Target, prefoldin subunit 6 from Blastomyces: MASQNKSLSDDINDELKAKLEEQQQLQQKALELEEFIESLEAQIPELKLLSSSARKSRGLRDIGETMTPEQEIRKYQAELQAINEKIVALQHATVLLSQGN

Starting antibody Fv: VH: QVQLEQSGAEVKKPGSSVKVSCKASGPSFFGQFISWVRQAPGQGLEWMGRILLSRGTANYAQKFQGRVTFTADKSTATSYMELRSLKSEDTAVYYCARINYSDNIGTHDVWGLGTTVTVSS VL: DIVMTQSPLSLPVIPGEPASISCRSSQSLLESDGKNYLDWYLQKPGQSPQLLIYLASNRASGVPDRFSGSGSGTDFTLTISRVEAEDVGVYYCLQSLDLLEYTFGGGTKLEIK

Predicted complex (target, then binder):
Amino acid sequence: MASQNKSLSDDINDELKAKLEEQQQLQQKALELEEFIESLEAQIPELKLLSSSARKSRGLRDIGETMTPEQEIRKYQAELQAINEKIVALQHATVLLSQGN
Amino acid sequence: QVQLEQSGAEVKKPGSSVKVSCKASGPSFFGQFISWVRQAPGQGLEWMGRILLSRGTANYAQKFQGRVTFTADKSTATSYMELRSLKSEDTAVYYCARINYSDNIGTHDVWGLGTTVTVSS
Amino acid sequence: DIVMTQSPLSLPVIPGEPASISCRSSQSLLESDGKNYLDWYLQKPGQSPQLLIYLASNRASGVPDRFSGSGSGTDFTLTISRVEAEDVGVYYCLQSLDLLEYTFGGGTKLEIK
């Protein structure tokens, strides 16, 4: 009776800790991705003015045939949106666990 | 579900500035991009630019570059649009709208109710 | 920037009849990923705009089947197969191909005769 009550409480606390750790990892990933997107967006006006060879000589991506700068940023913005949705789900689950549900 | 709450109507004199707020409701705003869009009386929609709430990074439509500033307050999930050197032509309803990038779409799927700004002497 | 031109400016219709609204862009909106970055919005009287169609032809969630989008490149059409009274308002196209300079069309006012 008491042993089972302690084990259930320990299981809830372990799950809460795991969800909070996952949330923190996703928040850090989101911050890093946002910074990367910001850097790419700042380069778009310059990239549009440069030839493919000038981009290559500066170590910039060649985006002419397979993906434009805008397409690449859209892909990363979608990934960021997906991360945010997961963070929101974890925050909701954490609230429910802390309320004894 | 995100909801956008905008500040109340403003009456301003020519030459002054206005600052309109847009508060996003929800548990997180990582990756939340907000567009600012205006509509003069009897006129169409005009995109002014966008801001990433979490970083405060903004891109402005060319027409407004140098005259508008977007800012964000992460602690309140609020975006601000400040338009300077107001003229009578700036009389409009100012909307904020969320840009949703799910599946690479990039659409304005949630809109505020709008803030009426009237510029008159 | 990309100029978006809508026609007609005003479109009076009788309920039950079809309606068609045109949007033309100054540059192709068709990307190499095969998508056209053109959206349609409806602003009903006294309301904020609402999304109808995205990527030229996809209906947004909750949009009735009578709304359809078509076209590619520079020429796009919004079609309402049978206009209903609640469809009144101003319809706007928007290009989202240029992430740094979104541009709306001038709008088409749909009104009941």

The site is mostly helical, with an acidic stretch at E34, E35, E38 and E41 and another segment that includes R74, Q77 and N84. Antibody residues are marked HC (heavy chain) or LC (light chain) and numbered sequentially along each chain; unmarked residues are the target's. All structures and binding effects here are computed, not measured. Each mutant is compared with the parent sequence, the best design up to that point.

Problem: What does HC I105G, in CDR-H3, do to binding?

Solution: The mutant is predicted to bind far better and becomes the parent sequence. Neither side chain has a lasting target contact. Elsewhere, the backbones of HC G31 and HC I99 gain hydrogen bonds to Q81, and HC F33 settles against L80. Removing a branched side chain may let the loops sit closer.

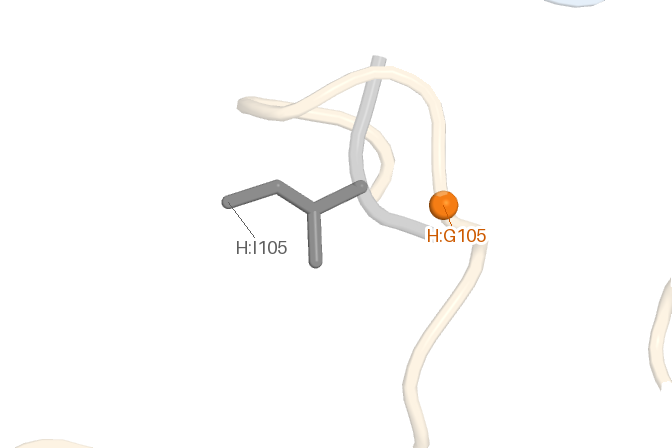
HC I105G, with no target residue near enough to draw; close-ups show the old side chain gray, the new one orange and target residues blue. Each close-up shows one of several predicted models, with close polar atoms joined by dashes; the text follows the consensus of the predictions, so the two can differ.

Problem: How does HC F30I/N100D, in CDR-H1 and CDR-H3, fare?

Solution: It is predicted to bind worse. HC F30 lies against Q27, A30, L31, E34, N84 and I87, whereas isoleucine keeps only Q27 and the backbone hydrogen bond to N84. HC position 100 grazes Q81 either way, and HC Y101 leaves A78. Losing the broad ring is a plausible cause, but the substitutions are not separated.

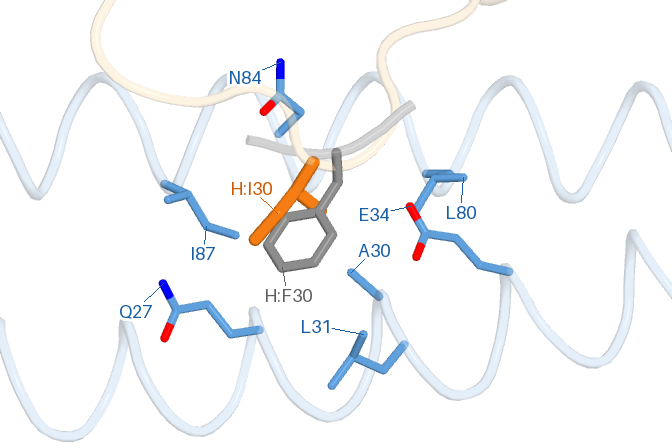
HC F30I with Q27, A30, L31, E34, L80, N84 and I87.

Problem: What follows from LC Y37N, in CDR-L1?

Solution: Predicted binding is far worse. Tyrosine rests against R74, which the short asparagine scarcely reaches. LC L99 also loses R74, although the HC N104 backbone gains a hydrogen bond to it. An aromatic face probably supports this arginine in a way that a small amide cannot.

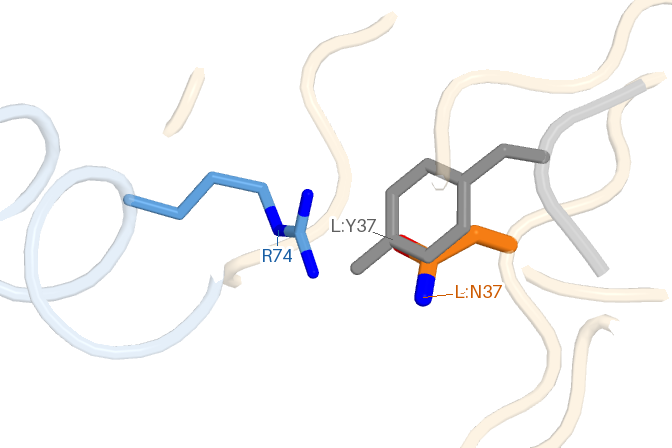
LC Y37N with R74.

Problem: How does HC Y101W, in CDR-H3, compare?

Solution: This mutant is predicted to bind far worse. Tryptophan keeps Q77, A78 and the backbone hydrogen bond to Q81, but no longer packs against Q81. Despite new contacts from neighbouring residues, CDR-H1 loosens: HC P27 loses V88, HC F30 its packing on N84, and HC G31 its bond to Q81. The larger ring may disturb how both loops sit.

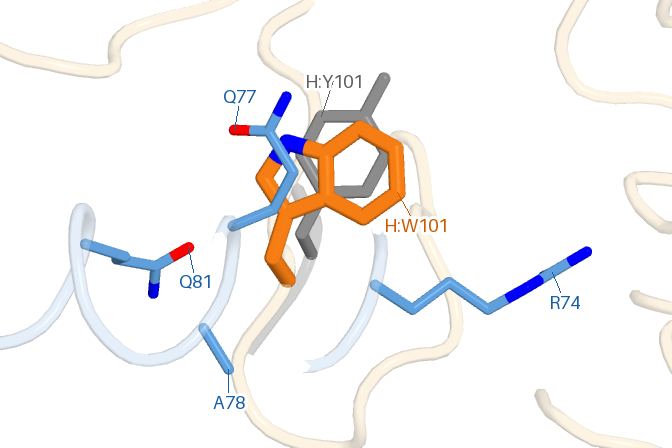
HC Y101W with R74, Q77, A78 and Q81.

Problem: What happens with HC F30H, in CDR-H1?

Solution: Binding is predicted to be worse. Histidine retains Q27, A30, L31, E34 and the backbone bond to N84, but stops packing against N84 and I87. HC Y101 again leaves A78. Like isoleucine, this smaller, more polar ring seems unable to span the two helical segments.

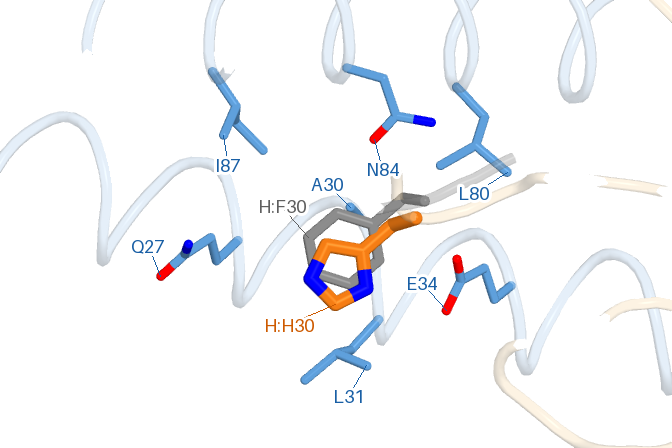
HC F30H with Q27, A30, L31, E34, L80, N84 and I87.

Problem: Does LC L100F, in CDR-L3, change anything?

Solution: It is predicted to bind about as well, and the parent sequence stays. Phenylalanine keeps leucine's contact with I44 and adds E41, while HC R55 gains a salt bridge to E35. Either hydrophobic side chain appears adequate here.

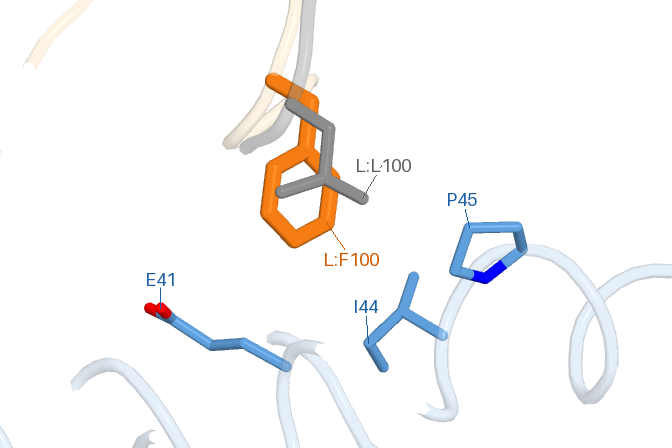
LC L100F with E41, I44 and P45.

Problem: What is the effect of HC S28F, in CDR-H1?

Solution: The mutant is predicted to bind worse. Serine only brushes N84, while phenylalanine covers N84, I87 and V88. However, HC F30 loses its packing on N84 and I87, and HC I99 its backbone bond to Q81. The new ring seems to compete for a surface already in use.

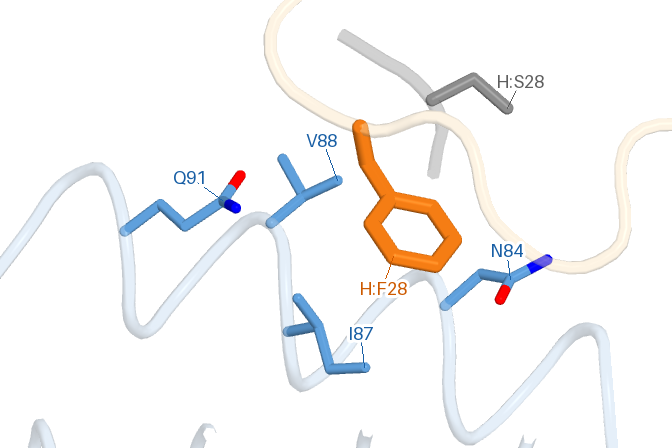
HC S28F with N84, I87, V88 and Q91.

Problem: How does HC S54Y, in CDR-H2, turn out?

Solution: Worse binding is predicted. Serine's hydrogen bond to E34 gives way to tyrosine lying against L31. LC L100 gains E41, but HC F30 loses packing on A30, L31 and N84. Added bulk probably crowds HC F30, besides costing a well-placed hydroxyl.

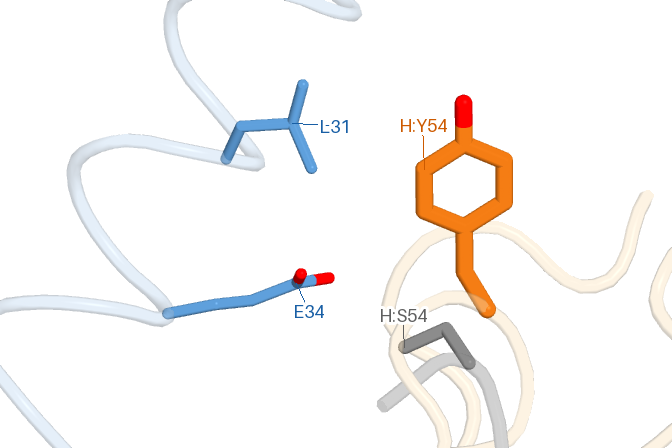
HC S54Y with L31 and E34.

Problem: What does HC S28T/L52R, in CDR-H1 and CDR-H2, do?

Solution: Predicted binding is essentially unchanged, so neither substitution is kept. Leucine packs on E34, whereas arginine forms salt bridges with E34, E38 and E41. Threonine loses serine's faint contact with N84. HC F30 gains L80, but HC F33 loses it, HC P27 leaves V88 and HC G31 loses its bond to Q81. Gains and losses may cancel.

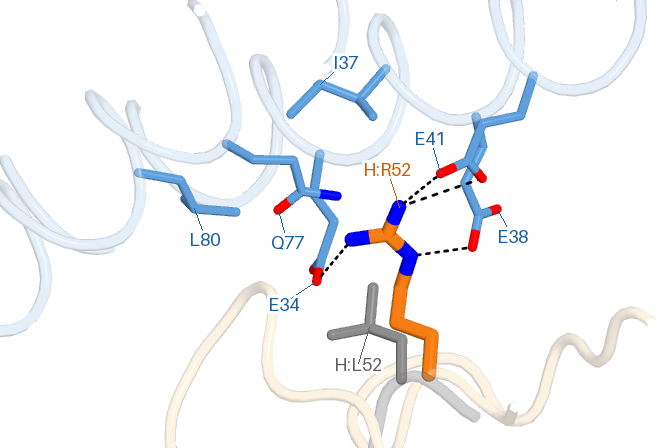
HC L52R with E34, I37, E38, E41, Q77 and L80.

Problem: What about HC T57R, in CDR-H2?

Solution: It is predicted to bind much like the parent sequence and is not kept. Arginine preserves threonine's packing on E38 and adds a salt bridge to E41. The cost of taking water away from both charges may offset their attraction.

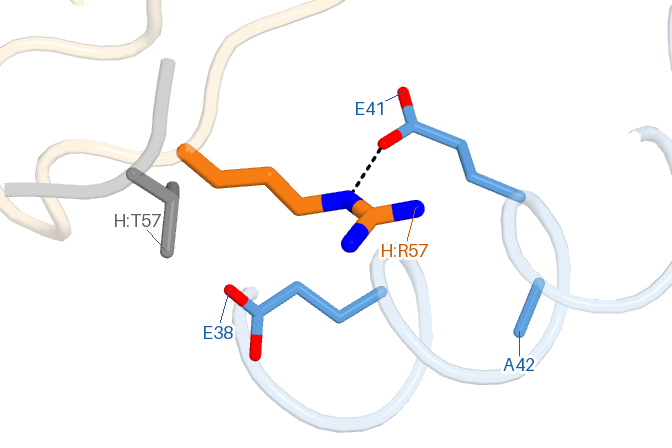
HC T57R with E38, E41 and A42.

Problem: How does HC S102N, in CDR-H3, fare?

Solution: This mutant is predicted to bind worse. Serine and asparagine both just graze A78 and Q81, so the contacts do not explain the difference.

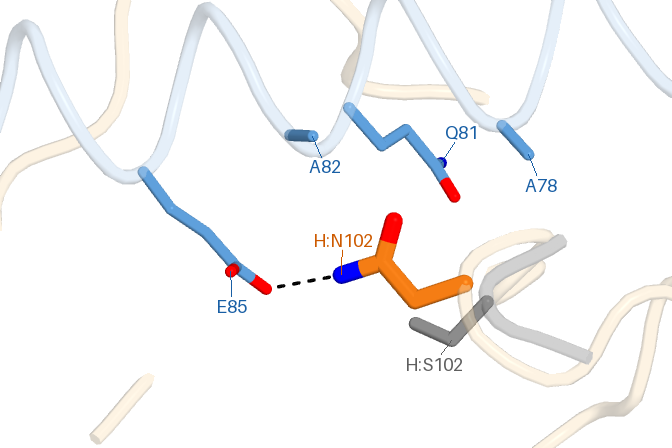
HC S102N with A78, Q81, A82 and E85.

Problem: What follows from LC L30V, in CDR-L1?

Solution: It is predicted to bind better and becomes the parent sequence. Neither residue stays in contact with the target. HC R55 gains a salt bridge to E35, but that also appeared with LC L100F without benefit, so the cause is unclear.

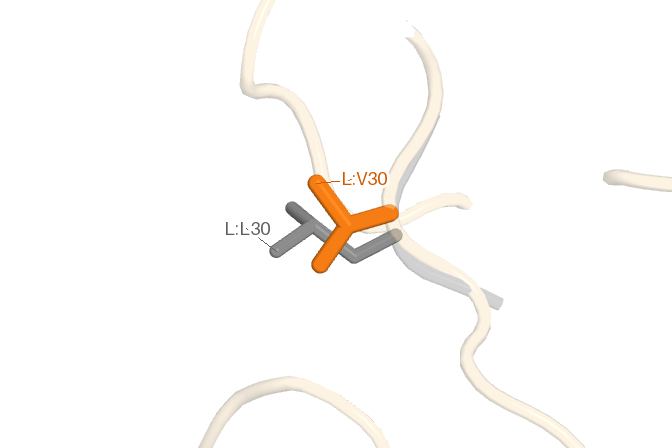
LC L30V, with no target residue near enough to draw.

Problem: How does LC Y37N behave alongside LC V30?

Solution: Again it is predicted to bind far worse. The parent's tyrosine rests on R74, but the mutant yields no reliable bound arrangement, so its contacts cannot be read. The result is consistent with a need for the ring.

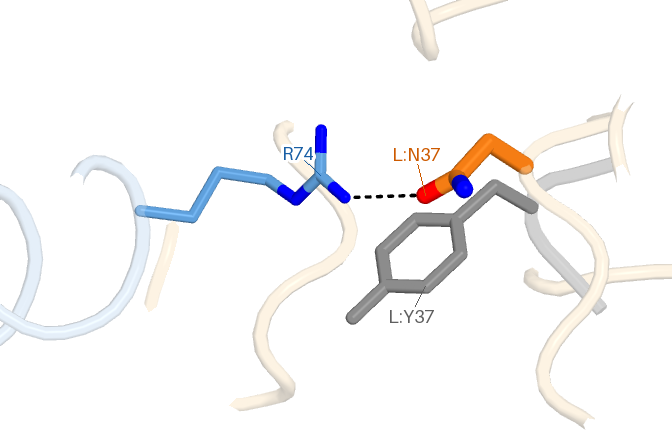
LC Y37N with R74.

Problem: What is the effect of HC Q32L/S102K, in CDR-H1 and CDR-H3?

Solution: Better binding is predicted, and both substitutions enter the parent sequence. HC position 32 has no persistent target contact before or after. Where serine grazed A78 and Q81, lysine lies along Q81, A82 and E85, with a backbone hydrogen bond to Q81 and a salt bridge to E85. HC S28 gains a backbone bond to N84 and LC E31 a hydrogen bond to T68, while HC F29 loses N84 and Q91, and HC F33 loses L80. Lysine offers reach and charge that asparagine lacks, but the credit belongs to the pair.

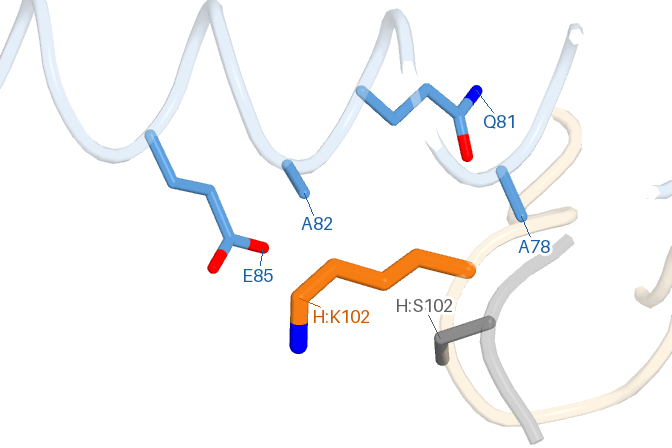
HC S102K with A78, Q81, A82 and E85.

Problem: What does HC T57E, in CDR-H2, do?

Solution: The mutant is predicted to bind far worse. Glutamate packs on E38 as threonine does, and HC R55 gains packing there too. Repulsion from E38 and nearby E41 is the likely cause, since neutral threonine and positive arginine are both tolerated.

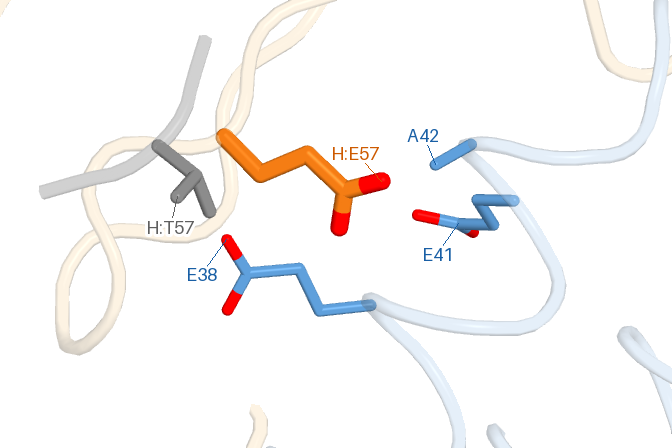
HC T57E with E38, E41 and A42.

The best design overall carries HC Q32L/S102K/I105G and LC L30V. It has a confidently modelled interface and is predicted to bind far better than the starting antibody.

Final sequence: VH: QVQLEQSGAEVKKPGSSVKVSCKASGPSFFGLFISWVRQAPGQGLEWMGRILLSRGTANYAQKFQGRVTFTADKSTATSYMELRSLKSEDTAVYYCARINYKDNGGTHDVWGLGTTVTVSS VL: DIVMTQSPLSLPVIPGEPASISCRSSQSLVESDGKNYLDWYLQKPGQSPQLLIYLASNRASGVPDRFSGSGSGTDFTLTISRVEAEDVGVYYCLQSLDLLEYTFGGGTKLEIK

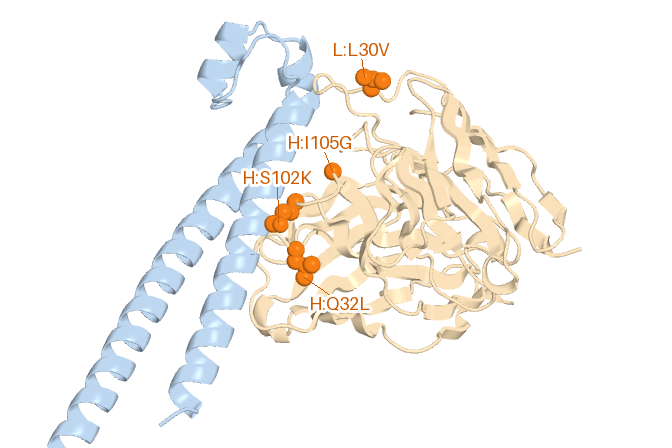
The final complex, with the target pale blue, the binder pale orange and side chains that differ from the start as orange spheres.

Against this target, the predictions favor aromatic side chains of the right size: phenylalanine at HC 30 spanning L31 and I87, tyrosine at HC 101 against Q77 and Q81, and tyrosine at LC 37 against R74. The acidic stretch is met by HC R50, HC R55 and the hydroxyl of HC S54, and I44 by leucine or phenylalanine at LC 100. Lysine at HC 102, facing E85, is favored together with leucine at HC 32. So are glycine at HC 105 and valine at LC 30, both away from direct contact.

The predictions disfavor bulky rings at HC 28 and HC 54, tryptophan at HC 101, histidine at HC 30, asparagine at LC 37 or HC 102, and glutamate at HC 57. Extra arginines in CDR-H2 add salt bridges without a predicted gain.